# A minibinder for a bacterial peptidyl-prolyl cis-trans isomerase

The landmark of this site is a phenylalanine in one of the target's loops, with isoleucine and leucine side chains close by. Around this greasy patch the surface changes character: acidic residues lie to one side, and a strand edge and a proline-rich loop lie further along. The target is a bacterial peptidyl-prolyl cis-trans isomerase, an enzyme family that speeds the flipping of the peptide bond before proline. The chain shown may be one domain of it.

Target sequence: MRRVLEGDTVSLHLVARVAGTGELLDSTRETNEPLSFVVGRHTVIPGLEDAVTGMSVGEVRSVDVSPERAFGLRDERRVTEIERDRVPPEAEEGDILRVDGAPMKVIEITGSFVVVDGNHPLAGKALSLEVELLDIAGVAPAAGGAPA

Starting binder, a 77-residue minibinder: NPPPVNEVRLPNGIVVRTFVREDGDDVRVIKRELDEETGEERESVVVLPKAEMIRFMARKVIRGGPPDLSDLYDEFQ

Predicted starting complex, target first:
Amino acid sequence: MRRVLEGDTVSLHLVARVAGTGELLDSTRETNEPLSFVVGRHTVIPGLEDAVTGMSVGEVRSVDVSPERAFGLRDERRVTEIERDRVPPEAEEGDILRVDGAPMKVIEITGSFVVVDGNHPLAGKALSLEVELLDIAGVAPAAGGAPA
Amino acid sequence: NPPPVNEVRLPNGIVVRTFVREDGDDVRVIKRELDEETGEERESVVVLPKAEMIRFMARKVIRGGPPDLSDLYDEFQ
């Protein structure tokens, strides 16, 4: 039975929820549009690559994904103060600004500084993933896979 | 005016800027279109639950998209 290895292209359904609360974050089943990617290219979260590795077509796997393998840990270095004069006077708490090319949320405004948070809103959260493997691309095509 | 989360210049000379503001359990997504030839400006606002913005951002990261909010207005209009 063929199993997913690094370098394979996979097609799958996934359902992702916040671990513990069960809050739905993503579902390919809602749109019936499978996700495809090459395993080991780091184009999806590491926890999804971990989950799909070793699966066979038709297998359903449920895993918990640590924050480090999902959205990352919360990094307090991404919470910074910027000079008030770098931020428009009309800015308000809750505004999302682009600071040095990155989105940052204004979490506090003082007379001298604005505190901005560059963390993903889900930084520090674990995920619950359900993965159904639909296909492993790169399996020799049934019609044209004969060796030369 | 606050800095936008996204700015796109359209082929017709319209500059589209997108702004995002969290307000309690809601998010206001503001699209401003500036016609640089005439100076005319139009503004459209979509309000969505904050949970839906968080889902949008989560999906982008899970599936390997860039962590940006540029498509948020169109997703929820």

The phenylalanine is Phe71. In the starting model, the binder's first helix covered it with Ala58, Val61 and Ile62, while Arg63 paired with the target's Asp26. The binder's second strand ran beside the target strand holding Asp95 and Ile96, with Arg21 facing Glu92 and Asp95. Every structure and every binding outcome on this page was computed; nothing was measured. "The parent" means the running best, from which each variant was made.

## Arg55Ala, Ala58Ile and Gly64Arg

For the Arg55Ala, Ala58Ile and Gly64Arg variant, we'd expect binding to be weaker than the parent's, so the parent stayed. Two mutations sat on the first helix and one just after it. Arg55 had lain along the target's Leu24 and Leu25 and formed a salt bridge with Glu30; Ala55 rested only against Asp26. Ile58 kept Leu25 but exchanged Phe71 for Asp26. Residue 64 kept its backbone pairing with Thr43. The lost charge pair with Glu30 may have contributed, but the pose also shifted and the three mutations can't be separated.

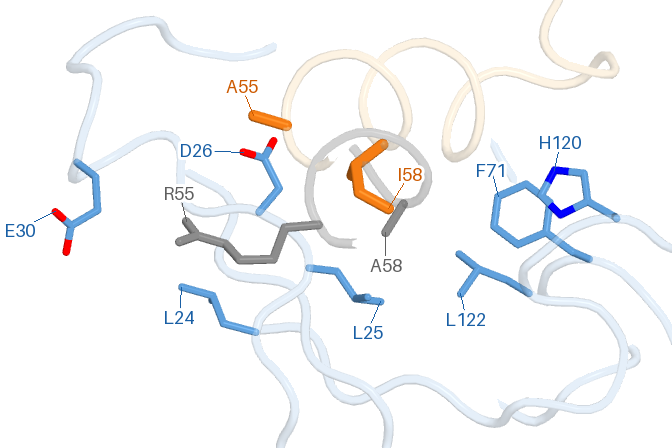
Close-up of Ala58Ile and Arg55Ala, old side chains gray, new ones orange and target residues blue, including Leu25, Glu30 and Phe71. Each close-up shows one of several predicted models, with close polar atoms joined by dashes; only those that persist from model to model count as bonds in the text.

## Ile62Ala

With Ile62Ala in place, the binder appears to underperform the parent, which was kept. Ile62, on the first helix, had filled the space between the target's Ile45, Phe71 and Leu127, and its backbone paired with Ile45. Ala62 lost all of that and only grazed His42 and Val44 in a shifted pose. Alanine is probably too small to cover this greasy patch.

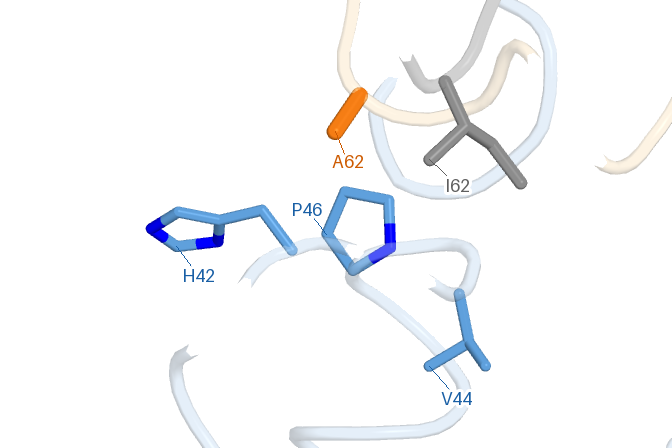
Close-up of Ile62Ala, the old binder laid onto the new pose, with the target's His42, Val44 and Pro46.

## Arg21His, Arg55Glu and Val61Arg

Given Arg21His, Arg55Glu and Val61Arg, the model would expect binding that is greatly diminished, and the parent did not change. Arg21, on the second strand, had faced the target's Glu92 and Asp95. On the first helix, Arg55 had paired with Glu30 and Val61 had covered Phe71. The variant could not be placed reliably on the target, so there are no new contacts to read. Putting a negative Glu55 near Glu30 plausibly hurt, but the other two mutations may have mattered as much.

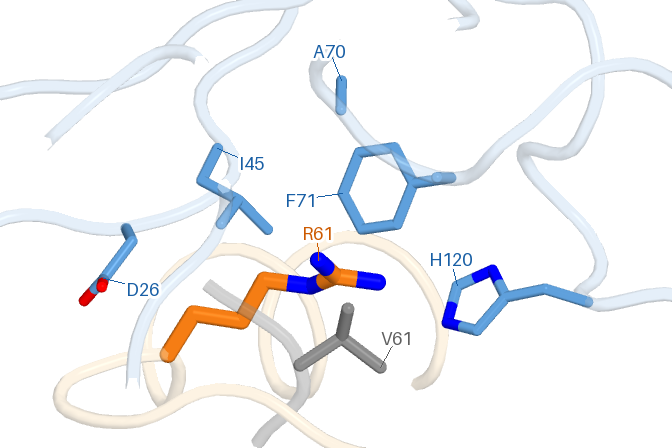
Close-up of Val61Arg, the variant laid onto the earlier design's pose, with the target's Asp26, Phe71 and His120.

## Arg21Asn

For the Arg21Asn variant, we'd expect binding to be far weaker than the parent's, which stayed in use. This mutation was tested alone. Arg21 had made salt bridges with the target's Glu92 and Asp95, whereas Asn21 made no lasting contact. The pose moved: the binder's Arg28 took over both acidic partners, but Val20 lost its backbone pairing and packing with Ile96. Asparagine carries no charge, which likely explains why it could not hold the acidic pair.

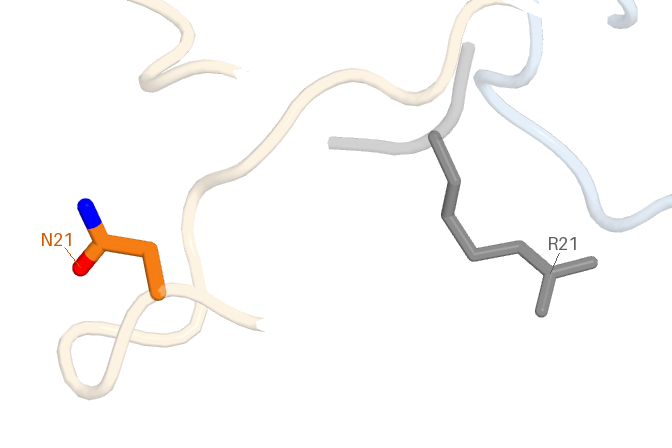
Close-up of Arg21Asn, the old binder laid onto the new pose, with no target residue near enough to be drawn.

## Pro4Trp and Ile62Val

With Pro4Trp and Ile62Val in place, the binder appears to underperform the parent by a wide margin, and the parent remained. Position 4, in the N-terminal loop, changed little: both proline and tryptophan only brushed the target's Arg98. On the first helix, Val62 still covered Phe71 but lost Ile45, including the backbone pairing, and Leu127. The smaller side chain may fill the patch less well. That doesn't explain the size of the drop, since the even smaller Ala62 fared less badly on its own.

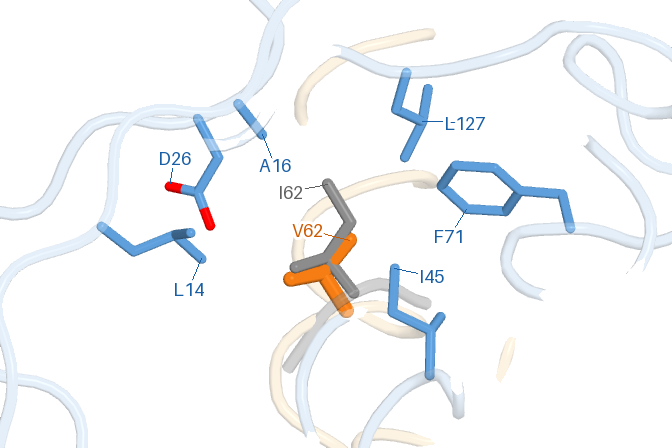
Close-up of Ile62Val, with the target's Ile45, Phe71 and Leu127 among the residues drawn.

## Thr18Met

Given Thr18Met, the model would expect binding that is improved, and this variant became the parent. Thr18, on the second strand, had no lasting contact with the target; Met18 lightly touched Ile96, Leu97 and Arg98. Elsewhere, Pro3 and Val5 gained backbone bonds to Arg86, while Glu22 lost contacts with Gly94 and Lys105. The same rearrangement accompanied two weaker variants, so it can't account for the gain by itself. Methionine's longer, nonpolar side chain may help by reaching the strand.

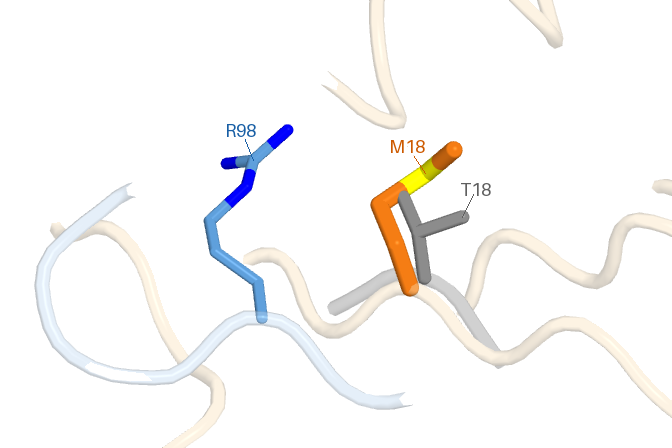
Close-up of Thr18Met, the old binder laid onto the new pose, with the target's Arg98.

## Met57Phe and Val61Thr

For the Met57Phe and Val61Thr variant, we'd expect binding to be stronger than the parent's, and it became the new parent. Both residues are on the first helix. Met57 had rested against the target's Pro121, with a backbone hydrogen bond to His120; Phe57 lay against Pro103 instead. Thr61 kept Val61's contact with Phe71 and added packing and a hydrogen bond to His120. Met18 now settled against Arg98, though Asn6 lost its contacts with Leu97 and Arg98. Threonine's polar group probably suits His120, but the pair doesn't show which mutation helped.

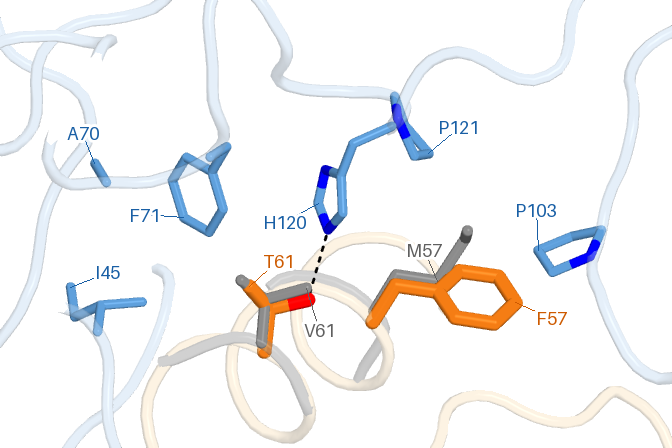
Close-up of Val61Thr and Met57Phe, with the target's Phe71, Pro103, His120 and Pro121 among the residues drawn.

## Pro3Ala, Met18Ala and Ala58Arg

With Pro3Ala, Met18Ala and Ala58Arg in place, the binder appears to underperform the parent severely, so the parent was retained. Pro3, in the N-terminal loop, had a backbone hydrogen bond to the target's Arg86. Met18, on the second strand, had rested against Arg98, and Ala58, on the first helix, against Leu25 and Phe71. No trustworthy placement came out of the model. A large, charged arginine probably fits poorly against Leu25 and Phe71, but the blame can't be divided among the three.

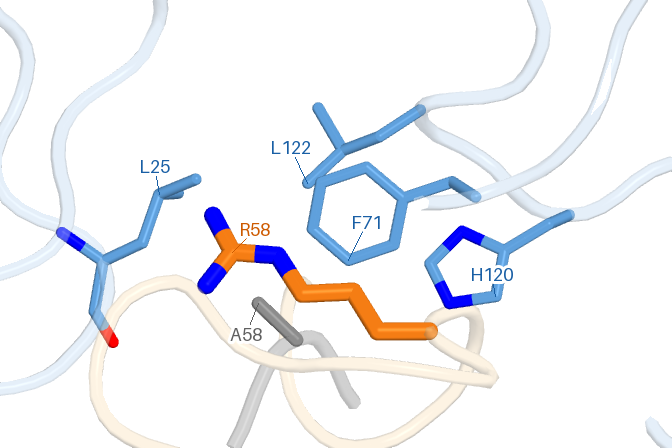
Close-up of Ala58Arg, the variant laid onto the earlier design's pose, with the target's Leu25, Phe71, His120 and Leu122.

## Arg21His, Met53Val and Thr61Leu

Given Arg21His, Met53Val and Thr61Leu, the model would expect binding that is much diminished, and the parent stood. On the second strand, His21 kept contact with the target's Glu92 and a hydrogen bond to Asp95, but lost Arg21's salt bridges and its bond to the backbone of Glu90. On the first helix, Val53 lost Met53's contact with Ile96, and Leu61 still covered Phe71 and His120 without the hydrogen bond. Histidine's weaker positive charge is a likely factor, though all three changes cost contacts.

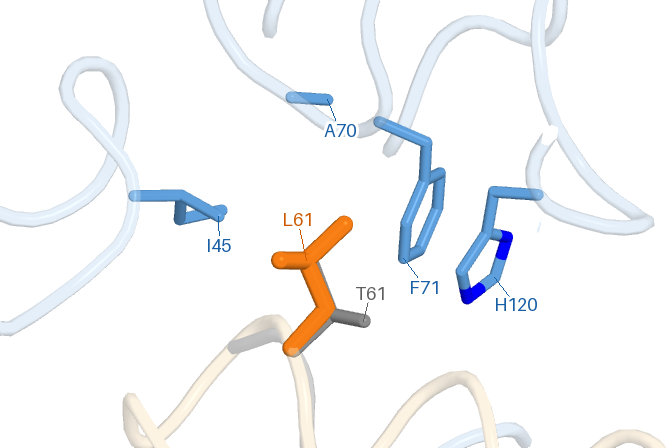
Close-up of Thr61Leu, with the target's Ile45, Ala70, Phe71 and His120.

## Phe57Val and Ile62Leu

For the Phe57Val and Ile62Leu variant, we'd expect binding to be weaker than the parent's, which was kept. Both mutations were on the first helix. Phe57 had lain against the target's Pro103; Val57 moved to His120 and Pro121. Leu62 held Ile45, its backbone pairing and Phe71, and added Asp26, but lost Leu127. Leucine is the same size as isoleucine but branches differently, which may matter in this patch. The loss of the aromatic ring at position 57 could matter too.

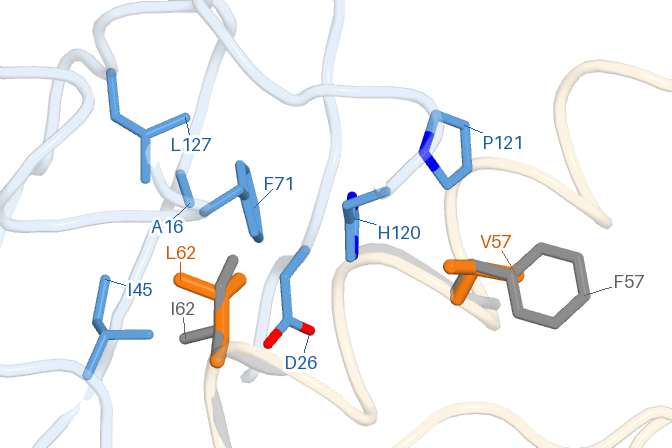
Close-up of Ile62Leu and Phe57Val, with the target's Ile45, Phe71, His120 and Leu127 among the residues drawn.

## Pro4Tyr, Asn6Asp and Phe19Trp

With Pro4Tyr, Asn6Asp and Phe19Trp in place, the binder appears to outbind the parent, and it took over as the parent. In the N-terminal loop, Pro4 had met only the target's Pro88, whereas Tyr4 spread over Arg86, Val87, Pro88 and Pro89. Asp6 kept Asn6's contact with Pro88. On the second strand, Phe19's light touches became firmer packing of Trp19 against Leu97. Aromatic rings often sit well against proline, which may favor Tyr4, but the three mutations were not tested apart.

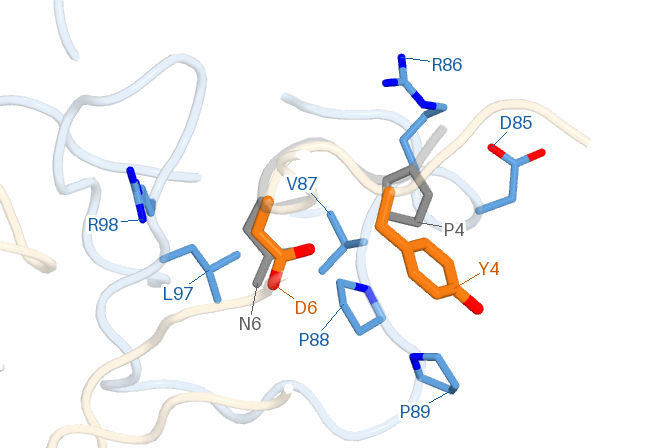
Close-up of Pro4Tyr and Asn6Asp, with the target's Arg86, Val87, Pro88 and Pro89 among the residues drawn.

## Pro3Asp

Given Pro3Asp, the model would expect binding that is essentially unaltered, and the parent was left in place. Residue 3, in the N-terminal loop, made the same contact before and after: a backbone hydrogen bond to the target's Arg86. Since the side chain takes no part in that bond, changing it probably mattered little.

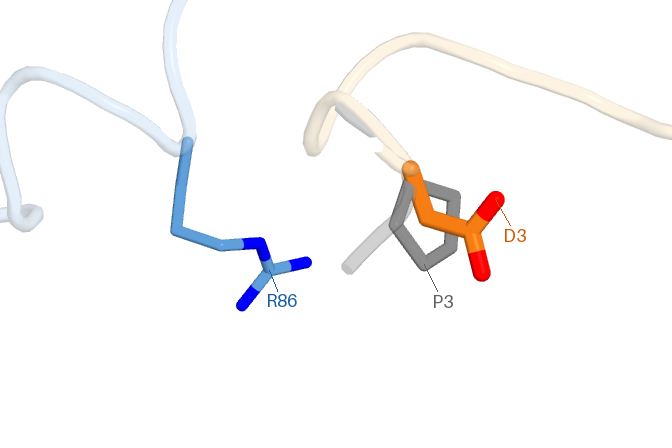
Close-up of Pro3Asp, with the target's Arg86.

## Val20Asn, Ala58Phe and Gly64Met

For the Val20Asn, Ala58Phe and Gly64Met variant, we'd expect binding to be far weaker than the parent's, which carried on. Val20, on the second strand, had paired backbone to backbone with the target's Ile96 and packed against it. Ala58, on the first helix, had covered Leu25 and Phe71, and Gly64, just past the helix, had lightly touched Thr43 and Val44. The model gave no dependable pose. Bulky Phe58 may have been too large for its spot, but polar Asn20 beside Ile96 is an equally fair suspect.

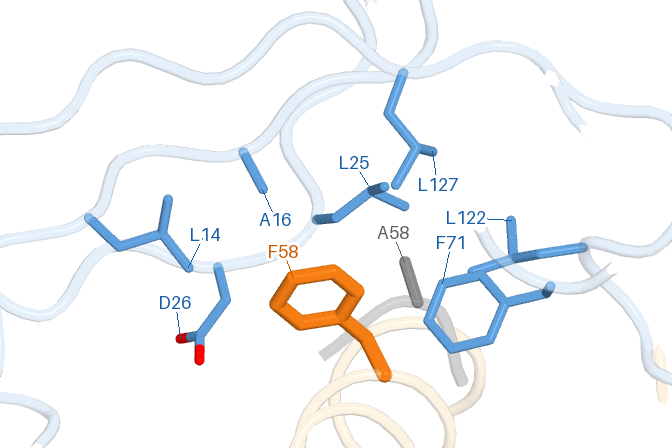
Close-up of Ala58Phe, with the target's Leu25, Phe71, Leu122 and Leu127 among the residues drawn.

## Trp19Ala, Arg21Glu and Ile62Phe

With Trp19Ala, Arg21Glu and Ile62Phe in place, the binder appears to underperform the parent by a large margin, and the parent held. On the second strand, Ala19 kept only faint contact with the target's Ile96 and Leu97, and Glu21 set a negative charge near Asp95 where Arg21 had made salt bridges. On the first helix, Phe62 kept Ile45 and Phe71 but lost Leu127 and the backbone pairing. Repulsion between like charges at position 21 is a likely contributor, though not an isolated one.

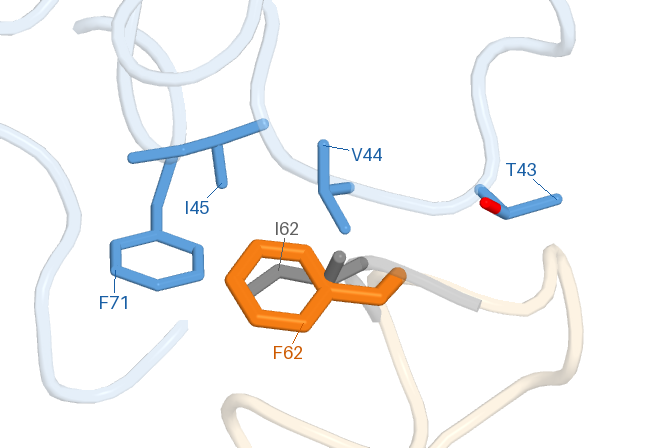
Close-up of Ile62Phe, the old binder laid onto the new pose, with the target's Thr43, Val44, Ile45 and Phe71.

## Leu69Tyr

Given Leu69Tyr, the model would expect binding that is diminished, so the parent was unchanged. Leu69, on the second helix, had rested against the target's Arg98. Tyr69 reached more of the surface: Ile96, Leu97, Arg98 and Pro103. Meanwhile Phe57 lost its backbone hydrogen bond to His120. That loss may have played a part, but the contacts don't really explain why a broader footprint came out weaker.

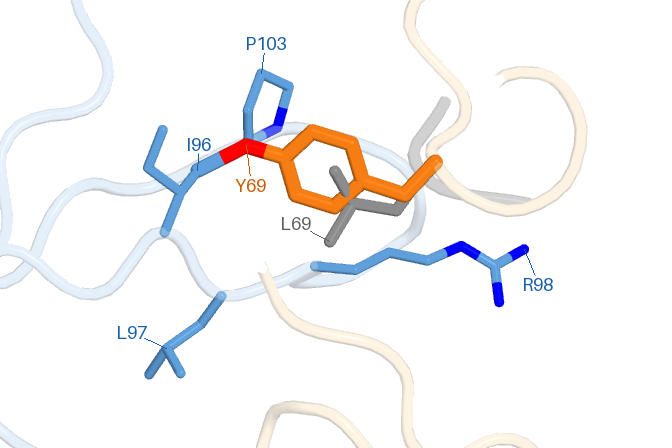
Close-up of Leu69Tyr, with the target's Ile96, Leu97, Arg98 and Pro103.

## Pro2Ala, Arg17Asn and Gly64Arg

For the Pro2Ala, Arg17Asn and Gly64Arg variant, we'd expect binding to be weaker than the parent's, which stayed. At the N-terminus, Ala2 lost a faint touch on the target's Arg86. On the second strand, Arg17 had packed against Pro88 and bridged to Glu90; Asn17 did neither. Arg64 gained packing on Thr43 and Val44, plus a side-chain hydrogen bond to the backbone of Val44. Uncharged asparagine can't replace the salt bridge to Glu90, which may have outweighed those gains.

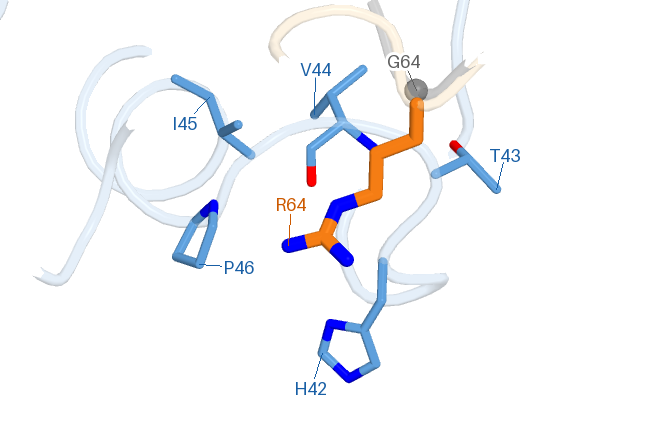
Close-up of Gly64Arg, with the target's Thr43, Val44 and Ile45 among the residues drawn.

## Asp6Phe

With Asp6Phe in place, the binder appears to fall far short of the parent, which was retained. Asp6, in the N-terminal loop, had rested against the target's Pro88; Phe6 made no lasting contact. Its neighbors moved too: Pro3 exchanged its bond to Arg86 for contacts with Val87, Pro88 and Arg98, and Tyr4 lost Arg86 and Val87. The large phenylalanine probably did not fit here and disturbed the loop around it.

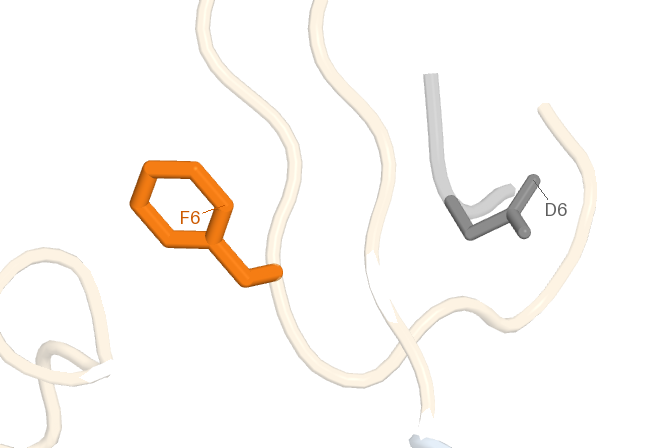
Close-up of Asp6Phe, the old binder laid onto the new pose, with no target residue near enough to be drawn.

## Val5Ile and Arg63Pro

Given Val5Ile and Arg63Pro, the model would expect binding that is severely diminished, and the parent remained. Ile5, in the N-terminal loop, kept every contact Val5 had made with the target's Ile82, Arg86 and Val99. At the end of the first helix, Pro63 lost Arg63's salt bridge with Asp26 and its packing on Leu35. The pose shifted, and Met53 came away from Ile96. The missing positive charge at position 63 is the likelier cause, though the pair was not separated.

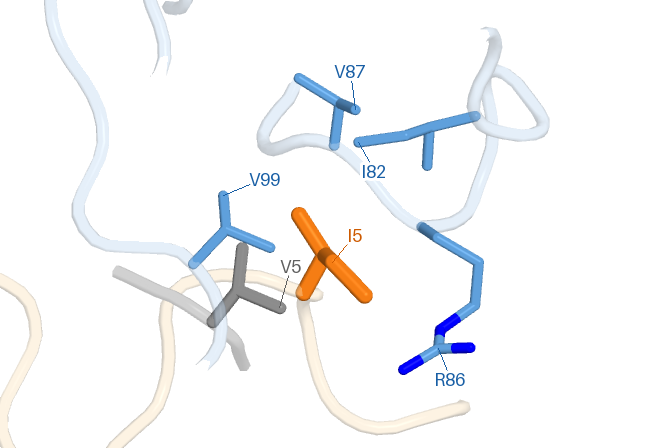
Close-up of Val5Ile, with the target's Ile82, Arg86, Val87 and Val99.

## The overall best design

The best design overall was the variant that brought in Pro4Tyr, Asn6Asp and Phe19Trp, on top of Thr18Met, Met57Phe and Val61Thr. Its predicted binding was far stronger than the starting design's.

Final binder sequence: NPPYVDEVRLPNGIVVRMWVREDGDDVRVIKRELDEETGEERESVVVLPKAEMIRFFARKTIRGGPPDLSDLYDEFQ

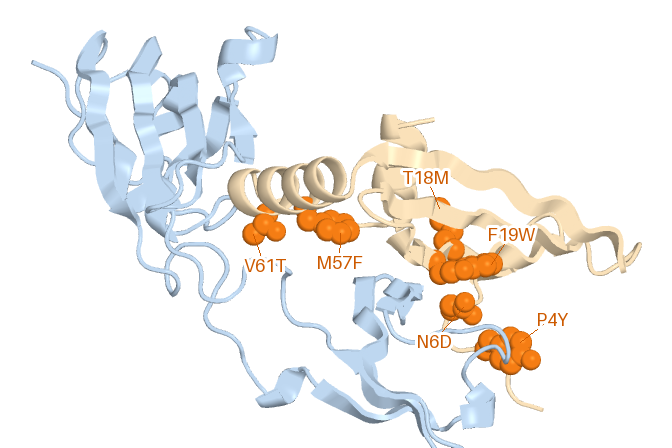
The whole final complex, target pale blue and binder pale orange, with the side chains that differ from the start as orange spheres.

## What this target wants from a binder

The predictions favor a greasy first helix over Phe71. Isoleucine at position 62 is the safest choice there: alanine alone was predicted weaker, and valine, leucine and phenylalanine all appeared in weaker variants, though alongside other mutations. Position 58 seems to want a small side chain, since isoleucine, arginine and phenylalanine each came in a losing group. Threonine at 61 and phenylalanine at 57 arrived together in a stronger variant, so their separate worth is open.

The acidic side of the target calls for positive charge. Arginine at 21, facing Glu92 and Asp95, has the clearest support: asparagine alone was predicted far weaker, and histidine and glutamate fared badly in company. Arginine at 17 near Glu90 and at 63 near Asp26 looks worth keeping, on less certain evidence.

Along the strand edge, methionine at 18 was favored on its own, and tryptophan at 19 as part of a group. Leucine at 69 was preferred to tyrosine, despite tyrosine's wider contact.

In the N-terminal loop, tyrosine at 4 is a promising partner for the target's prolines, again on grouped evidence. Position 3 tolerated aspartate, while phenylalanine at 6 is best avoided. More broadly, the predictions warn against removing positive charge opposite the acidic residues, and against assuming that a larger side chain, or more contacts, will mean stronger binding.